Editing a nanobody against quinol monooxygenase YgiN

The target is quinol monooxygenase YgiN from Rubrimonas cliftonensis: MFCVTVEFTIDPGRRDAFLARMKRQADASLSLEPGCRVFEVWVEDARPDEVRLHEVYDDAAAFEAHLASVHFNSFAADIGPMVRERRLLTWSRRL

The starting nanobody, numbered sequentially along its chain, is: QVQLQESGGGLVQAGGSLRLSCAASGYPLSLLIMGWYRQAPGKEREFVAAISRSGVTDYADSVKGRFTISRDNAKNTVYLQMNSLKPEDTAVYYCAAIKYGGTLDFYWGQGTQVTVSS

This is the structural model for those sequences.
Amino acid sequence: MFCVTVEFTIDPGRRDAFLARMKRQADASLSLEPGCRVFEVWVEDARPDEVRLHEVYDDAAAFEAHLASVHFNSFAADIGPMVRERRLLTWSRRL
Amino acid sequence: QVQLQESGGGLVQAGGSLRLSCAASGYPLSLLIMGWYRQAPGKEREFVAAISRSGVTDYADSVKGRFTISRDNAKNTVYLQMNSLKPEDTAVYYCAAIKYGGTLDFYWGQGTQVTVSS
């Protein structure tokens, strides 16, 4: 099991557009990637410019296939102008 | 940090071929996920092809069967073999890298012009 967490800070006023695009990416990963087990998008209304992802893959190779996919790379290009900051961390060992 | 230098662009007639190269420096290529993007005048930048560290590839539908991405880790170089070129392939082609190892970082080359004449 290979866990990925992503925290985004979105440009003000871009939240709805970002969330719509992010939901399509979550659906694409879950439907097109056999190695993607979990892809959750989390929000907190008190902090409207923040979005958190919680992703689980079979292993590191499955995550790398995600990073090399056409649907991810299209997504990355689309969201680039909307994102002020991104912090991605990987977690390779589940207790 | 990762630095990327494209080469091999130029002018070619429709139906012809070109091979683009992307030399990586400052980091071992074997630890990078590599890709190619392109941007035509007046259009948005679009994904072309990517290759994982283990050699898994993916391609945009518009180039499948005509373009091949490959890597030579010993030479720290990624290639894009472009066959059966069409005028709509005319664009600036950018090499891109994803460095991951606890965090995720993206790096871009400066681009190389490909012009396909009819």

All structures and binding effects described here are computed predictions, not measurements.

1. What happens when the nanobody takes three edits, serine 52 to asparagine, glycine 102 to isoleucine and phenylalanine 106 to tryptophan? Ser52 in CDR2 grazes target Glu64 and Ala68. In CDR3, Gly102 hydrogen-bonds through its backbone to target Thr90, and Phe106 rests on target Phe72 and Arg86. Prediction: The modelled interaction gets weaker, with no reliable pose. All three side chains grow, so crowding is plausible, but the starting design remains the running best.

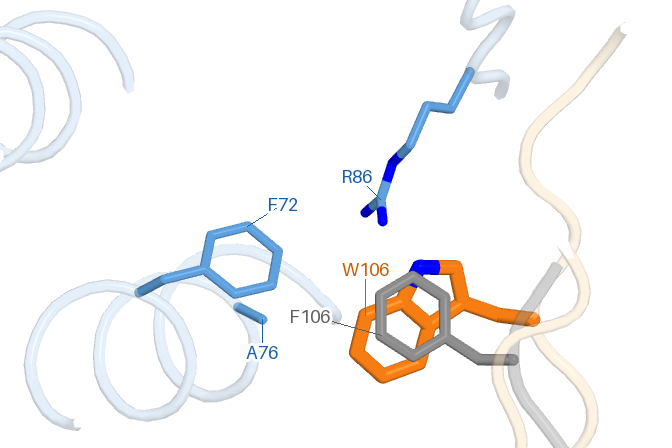
Phenylalanine 106 to tryptophan near target Phe72, Ala76 and Arg86, with the old side chain gray, the new one orange and target residues blue. Dashes in these pictures mark polar contacts in a single prediction; the text counts only contacts that most of the models share.

2. What does glycine 102 to tyrosine do alone? Gly102 offers only its backbone to target Thr90. Prediction: Predicted affinity rises, and this variant becomes the running best. Tyr102 pairs backbone to backbone with target Leu88 instead and packs against Leu89. The ring probably adds nonpolar contact while the loop stays attached to the target's strand.

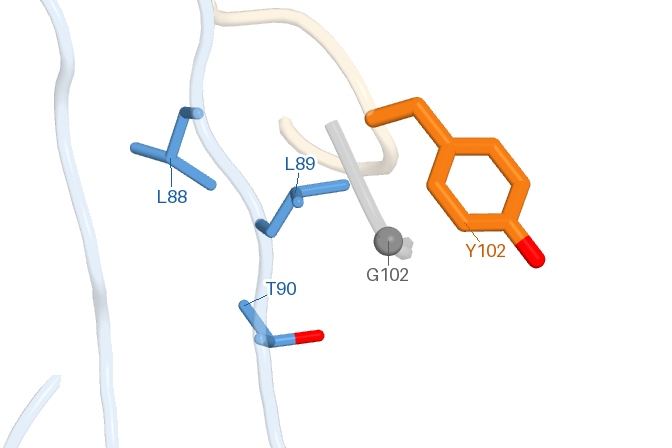
Glycine 102 to tyrosine beside target Leu88, Leu89 and Thr90.

3. How do isoleucine 33 to leucine, tyrosine 59 to lysine and isoleucine 98 to tyrosine fare? Ile33 in CDR1 sits against target Leu67 and Ala68. Tyr59 in CDR2 brushes target Val70, and Ile98 in CDR3 skims target Leu67, Phe72 and Asn73. Prediction: The combination is predicted to be deleterious. Leu33 and Lys59 keep the old contacts and Tyr98 hydrogen-bonds to target Asn73, but binder Leu104 leaves target Arg86. The larger ring may shift CDR3.

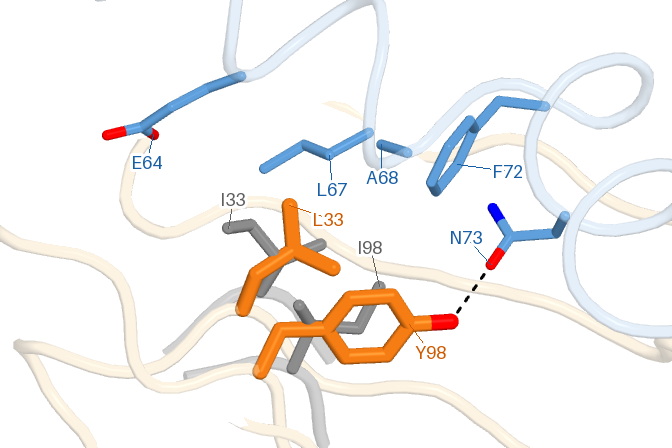
Isoleucine 33 to leucine and isoleucine 98 to tyrosine near target Leu67, Ala68, Phe72 and Asn73.

4. What about isoleucine 51 to phenylalanine, arginine 53 to proline and leucine 104 to methionine? In CDR2, Ile51 just reaches target Ala68, and Arg53 forms a salt bridge with target Glu64. Leu104 in CDR3 lies against target Leu67 and Arg86. Prediction: Predicted affinity is far lower, and no dependable pose emerges. Proline cannot donate a hydrogen bond and may distort CDR2, though either other edit could contribute.

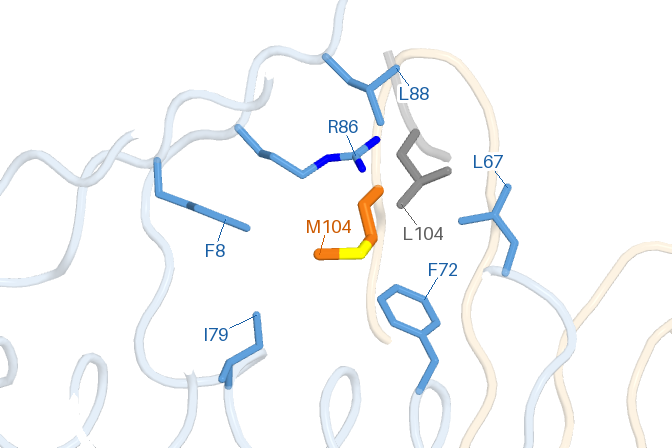
Leucine 104 to methionine near target Leu67, Phe72, Arg86 and Leu88.

5. What follows from serine 52 to asparagine, glycine 101 to alanine and tyrosine 102 to asparagine? Ser52 leans on target Glu64, Gly101 in CDR3 grazes target Leu88, and Tyr102 holds target Leu88 and Leu89. Prediction: The result is a predicted loss. Asn52 hydrogen-bonds to the backbone of target Glu64, and Ala101 adds little. Asn102 loses the backbone pairing and packing, while binder Ile33 and Val56 slip off target Ala68 and Ala65. These losses seem to outweigh the new bond and binder Phe106 settling on target Arg86.

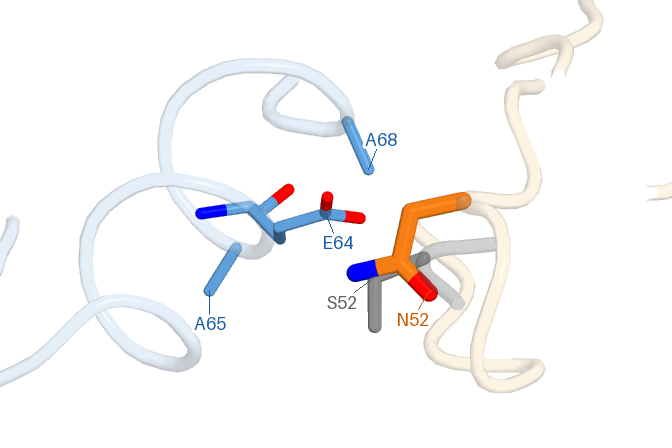
Serine 52 to asparagine beside target Glu64, Ala65 and Ala68.

6. How does tyrosine 100 to arginine affect the complex? Tyr100 in CDR3 packs against target Phe63, Glu64, Leu67 and Thr90, and hydrogen-bonds to Glu64. Prediction: The modelled interaction gets much weaker, leaving the pose uncertain. Arginine could in principle pair with the glutamate, but a flexible, charged chain is probably a poor substitute for a ring on this largely nonpolar patch.

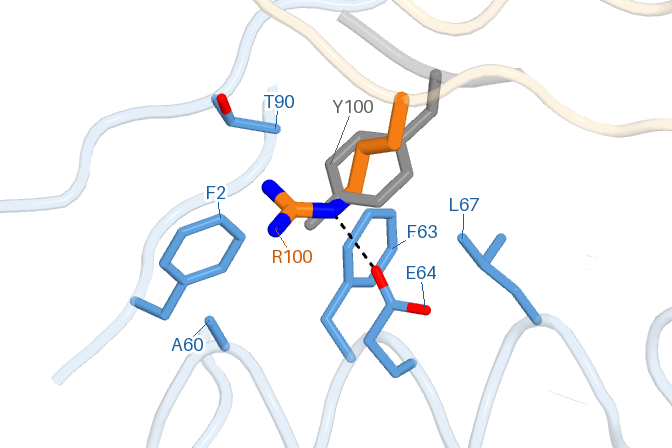
Tyrosine 100 to arginine near target Phe2, Phe63, Glu64, Leu67 and Thr90.

7. What is the effect of isoleucine 33 to tryptophan? Ile33 meets Leu67 and Ala68 on the target's helix. Prediction: Predicted affinity falls sharply, and the nanobody cannot be placed with confidence. The helix probably lies too close to leave room for tryptophan's double ring.

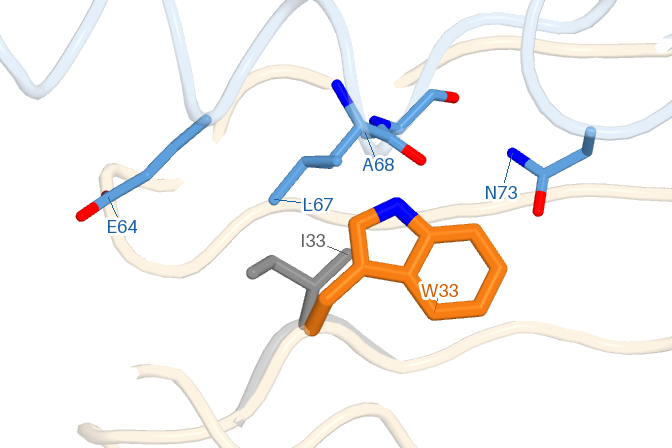
Isoleucine 33 to tryptophan, overlaid on the earlier design's pose, near target Glu64, Leu67 and Ala68.

8. And isoleucine 98 to threonine? Ile98 makes only glancing contact with target Leu67, Phe72 and Asn73. Prediction: This edit brings a large predicted loss. Thr98 has no lasting target contact, and binder Tyr102 loses its backbone bond to target Leu88, although binder Arg53 gains a backbone hydrogen bond with target Glu64. Isoleucine may support the shape of CDR3, so a lightly contacting residue can still matter.

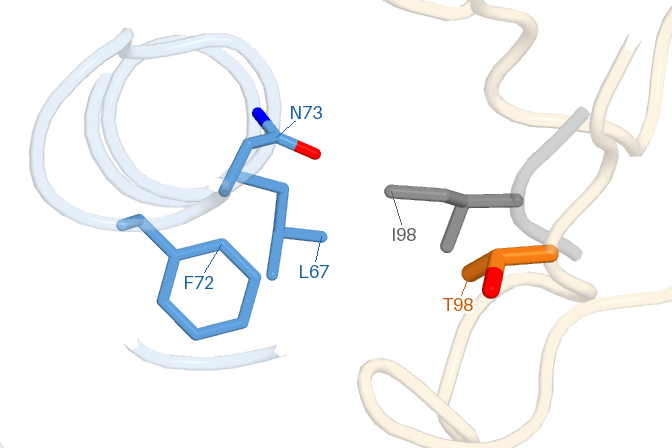
Isoleucine 98 to threonine near target Leu67, Phe72 and Asn73.

9. What comes of leucine 31 to arginine, isoleucine 33 to valine and arginine 53 to serine? Leu31 in CDR1 has no stable target contact, Ile33 touches target Leu67 and Ala68, and Arg53 salt-bridges to target Glu64. Prediction: Predicted affinity is higher, and all three edits carry forward into the running best. Arg31 also stays clear of the target. Val33 adds target Glu64 to its contacts, Ser53 hydrogen-bonds to that glutamate, and binder Ile98 now packs against target Leu67. Shorter side chains may let the helix sit closer, but no single edit can be credited.

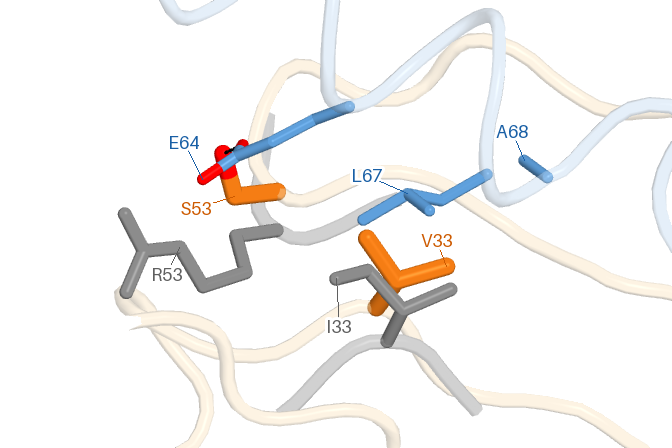
Isoleucine 33 to valine and arginine 53 to serine beside target Glu64, Leu67 and Ala68.

10. How do serine 53 to aspartate, aspartate 58 to tyrosine and tyrosine 102 to phenylalanine play out? Ser53 bonds to target Glu64. Asp58 in CDR2 touches target Ser69 and Val70, hydrogen-bonding to the latter's backbone. Tyr102 now rests on target Arg87 and Leu89. Prediction: The set is predicted to be strongly deleterious, with no trustworthy pose. Asp53 probably repels the glutamate and Tyr58 may forfeit the backbone bond, so little can be concluded about Phe102.

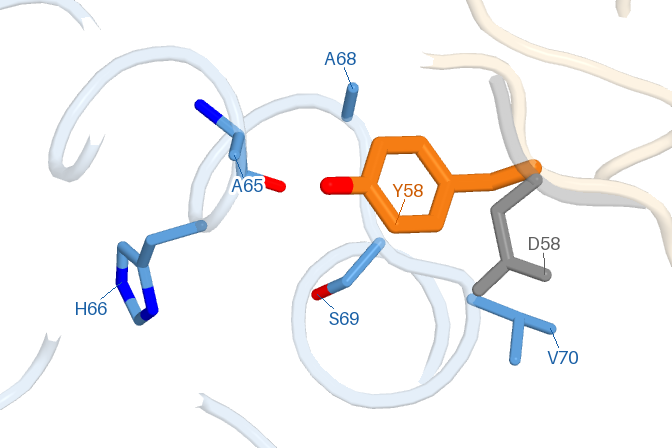
Aspartate 58 to tyrosine, overlaid on the earlier design's pose, near target Ala68, Ser69 and Val70.

11. What if the edits are serine 52 to arginine, serine 53 to aspartate and aspartate 58 to glycine? Both serines contact target Glu64, and Asp58 holds the target's Ser69 and Val70. Prediction: Predicted affinity drops steeply, and again the pose is unresolved. Bulk at 52, like charges meeting at 53 and the missing side chain at 58 could each be responsible.

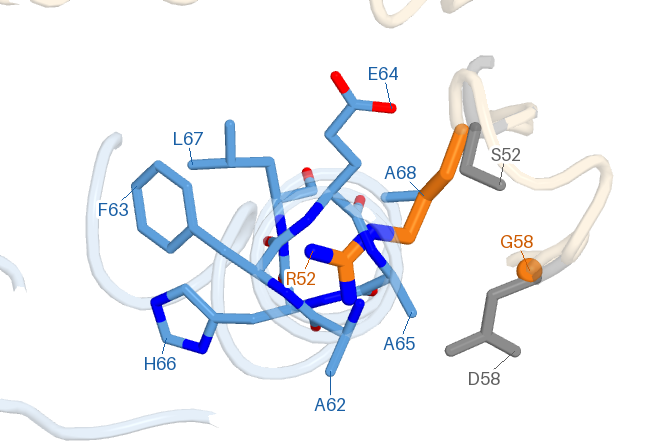
Serine 52 to arginine and aspartate 58 to glycine, overlaid on the earlier design's pose, near target Glu64, Ala65 and Ala68.

12. Where do serine 54 to glycine, tyrosine 100 to histidine and tyrosine 102 to arginine lead? Ser54 in CDR2 brushes target Ala61 and Glu64. Tyr100 spans target Phe2, Phe63, Glu64, Leu67 and Thr90, and Tyr102 covers target Arg87 and Leu89. Prediction: The modelled interaction becomes far weaker. Gly54 still grazes target Glu64. His100 keeps the hydrogen bond to it but misses Phe2 and Thr90, while Arg102 only skims the strand. Binder Leu104 also loses its backbone bond to target Arg86. Reduced aromatic packing is a likely cause.

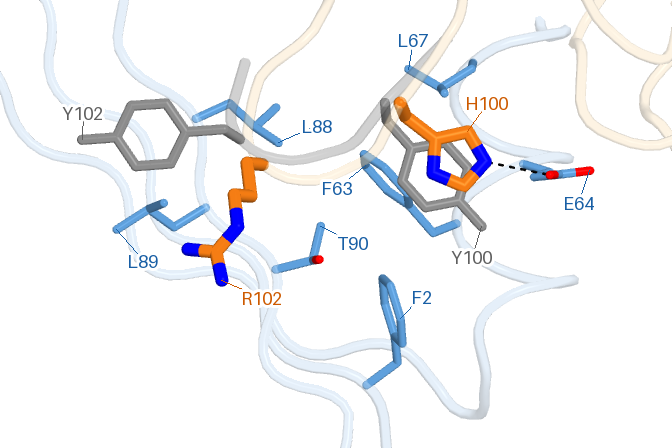
Tyrosine 100 to histidine and tyrosine 102 to arginine near target Phe2, Phe63, Glu64, Leu89 and Thr90.

13. How does the nanobody respond to serine 52 to glycine, tyrosine 59 to leucine and isoleucine 98 to leucine? Ser52 packs against target Glu64, Tyr59 grazes target Val70, and Ile98 meets target Leu67. Prediction: Predicted affinity is much lower. Gly52 hardly reaches the helix, while both leucines keep the old contacts. Binder Tyr100 leaves target Thr90, and binder Leu104 loses its bond to target Arg86. Leucine's different branching at 98 may shift CDR3, though that edit is not isolated.

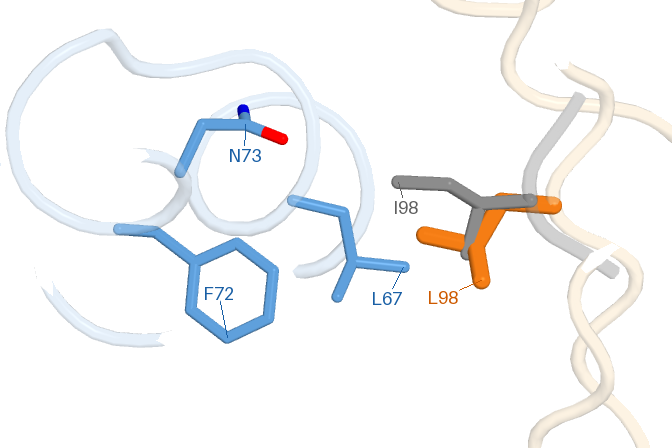
Isoleucine 98 to leucine near target Leu67, Phe72 and Asn73.

14. What about serine 53 to arginine, valine 56 to isoleucine and tyrosine 102 to glutamate? Ser53 bonds to target Glu64, Val56 in CDR2 touches target Ala65, and Tyr102 lies on target Arg87 and Leu89. Prediction: A large predicted loss follows. Arg53 restores the salt bridge and Ile56 keeps its contact, but Glu102 scarcely meets the strand. Binder Val33, Tyr100 and Leu104 each lose a contact too. The salt bridge apparently cannot offset the looser packing.

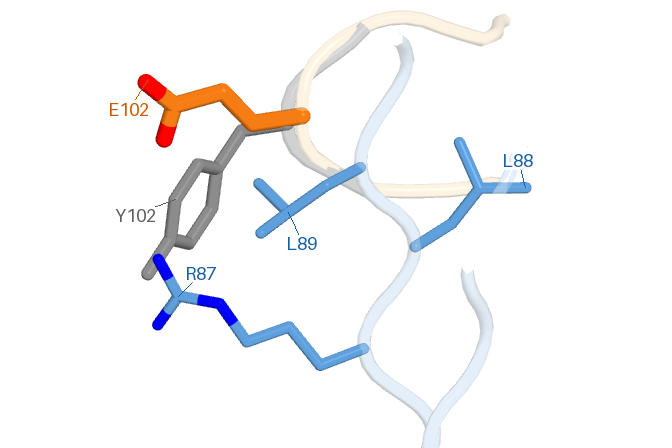
Tyrosine 102 to glutamate beside target Arg87, Leu88 and Leu89.

15. What results from valine 56 to leucine, tyrosine 59 to isoleucine and leucine 104 to glutamate? Val56 touches target Ala65, and Tyr59 skims target Val70. Leu104 nestles against target Leu67, Arg86 and Leu88, with a backbone hydrogen bond to Arg86. Prediction: Predicted affinity falls a long way. Contacts at 56 and 59 are unchanged. Glu104 salt-bridges to target Arg86 and keeps Leu88, but loses Leu67 and the backbone bond. Placing a charge among leucines probably costs more than the ion pair returns.

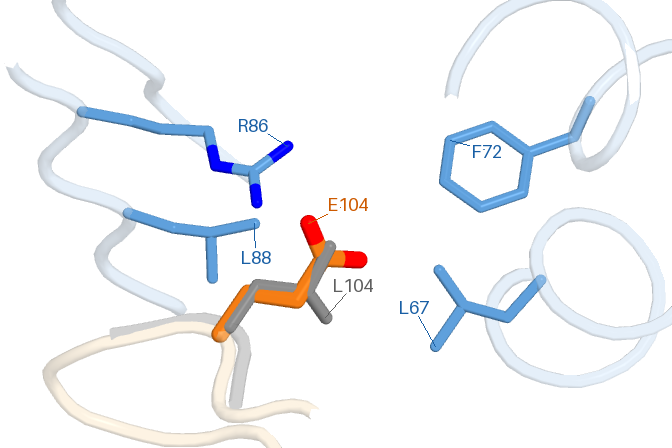
Leucine 104 to glutamate near target Leu67, Phe72, Arg86 and Leu88.

16. What does serine 52 to arginine do by itself? Ser52 sits against target Glu64. Prediction: The edit is predicted to be highly deleterious. Arg52 lies on target Ala65 and Ala68 without forming a salt bridge. Binder Val33 loses target Leu67 and Ala68, and binder Val56 loses target Ala65. Despite new contacts from binder Tyr37 and Gly101, the long side chain seems to pry the nanobody off the helix.

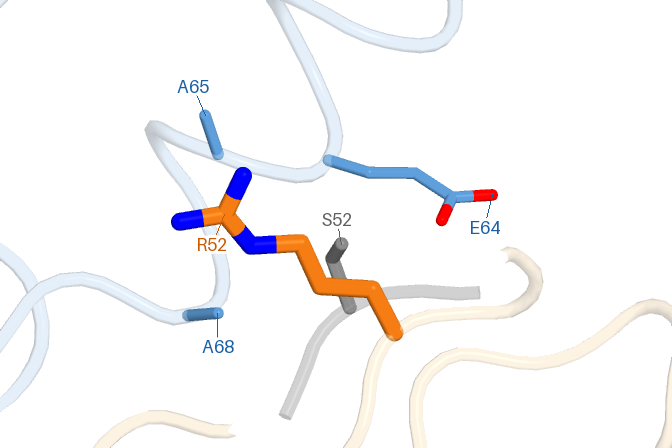
Serine 52 to arginine beside target Glu64, Ala65 and Ala68.

17. How do aspartate 58 to asparagine, tyrosine 100 to tryptophan and glycine 101 to arginine fare? Asp58 bonds to the backbone of target Val70, Tyr100 covers the patch around target Phe63, and Gly101 brushes target Leu88, Leu89 and Thr90. Prediction: The modelled interaction is much weaker. Trp100 keeps most contacts, trading target Thr90 for Ala60. Asn58 loses the hydrogen bond, Arg101 finds no steady partner, and binder Val56 and Tyr102 leave target Ala65 and Leu89. The losses are too scattered to blame on tryptophan alone.

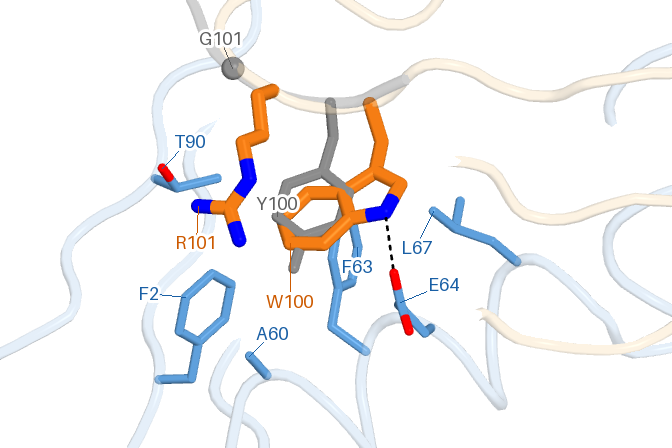
Tyrosine 100 to tryptophan and glycine 101 to arginine near target Phe2, Ala60, Phe63, Glu64 and Thr90.

The overall best is variant 9, carrying Arg31, Val33, Ser53 and Tyr102. Its predicted affinity is far higher than the starting design's, and its modelled interface is moderately confident.

Its sequence is: QVQLQESGGGLVQAGGSLRLSCAASGYPLSRLVMGWYRQAPGKEREFVAAISSSGVTDYADSVKGRFTISRDNAKNTVYLQMNSLKPEDTAVYYCAAIKYGYTLDFYWGQGTQVTVSS

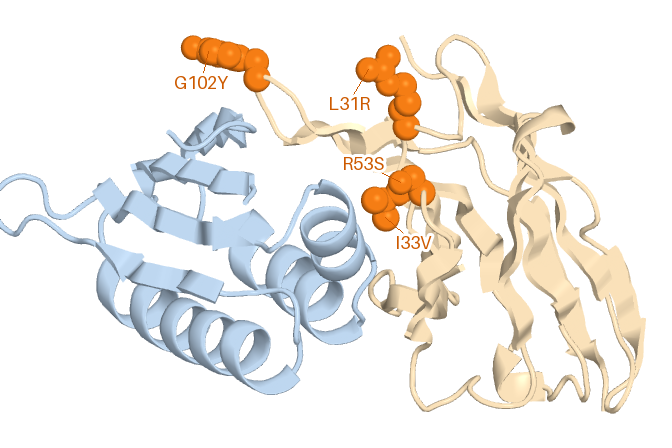
The final complex, with the target pale blue, the nanobody pale orange and side chains that differ from the start as orange spheres.

Against the target's helix, from Glu64 to Ala68, the predictions favor compact binder residues: valine at 33 and 56, alanine at 50, and serine at 52 and 53. They also favor keeping Asp58 bonded to the backbone of target Val70, while framework Phe47 packs on target Val70 and Asn73, and framework Tyr37 hydrogen-bonds to Asn73.

In CDR3, they favor rings and nonpolar side chains: Tyr100 between target Phe2, Phe63, Leu67 and Thr90, with a hydrogen bond to Glu64; Tyr102 along the target's strand; and Leu104 bridging helix and strand. Ile98 appears to support this arrangement.

They disfavor tryptophan at 33, arginine at 52 or 100, and threonine at 98, each tested alone. Less certainly, since these came with other edits, they disfavor aspartate at 53 and charges at 102 or 104. On this target, close packing is predicted to count for more than an added salt bridge.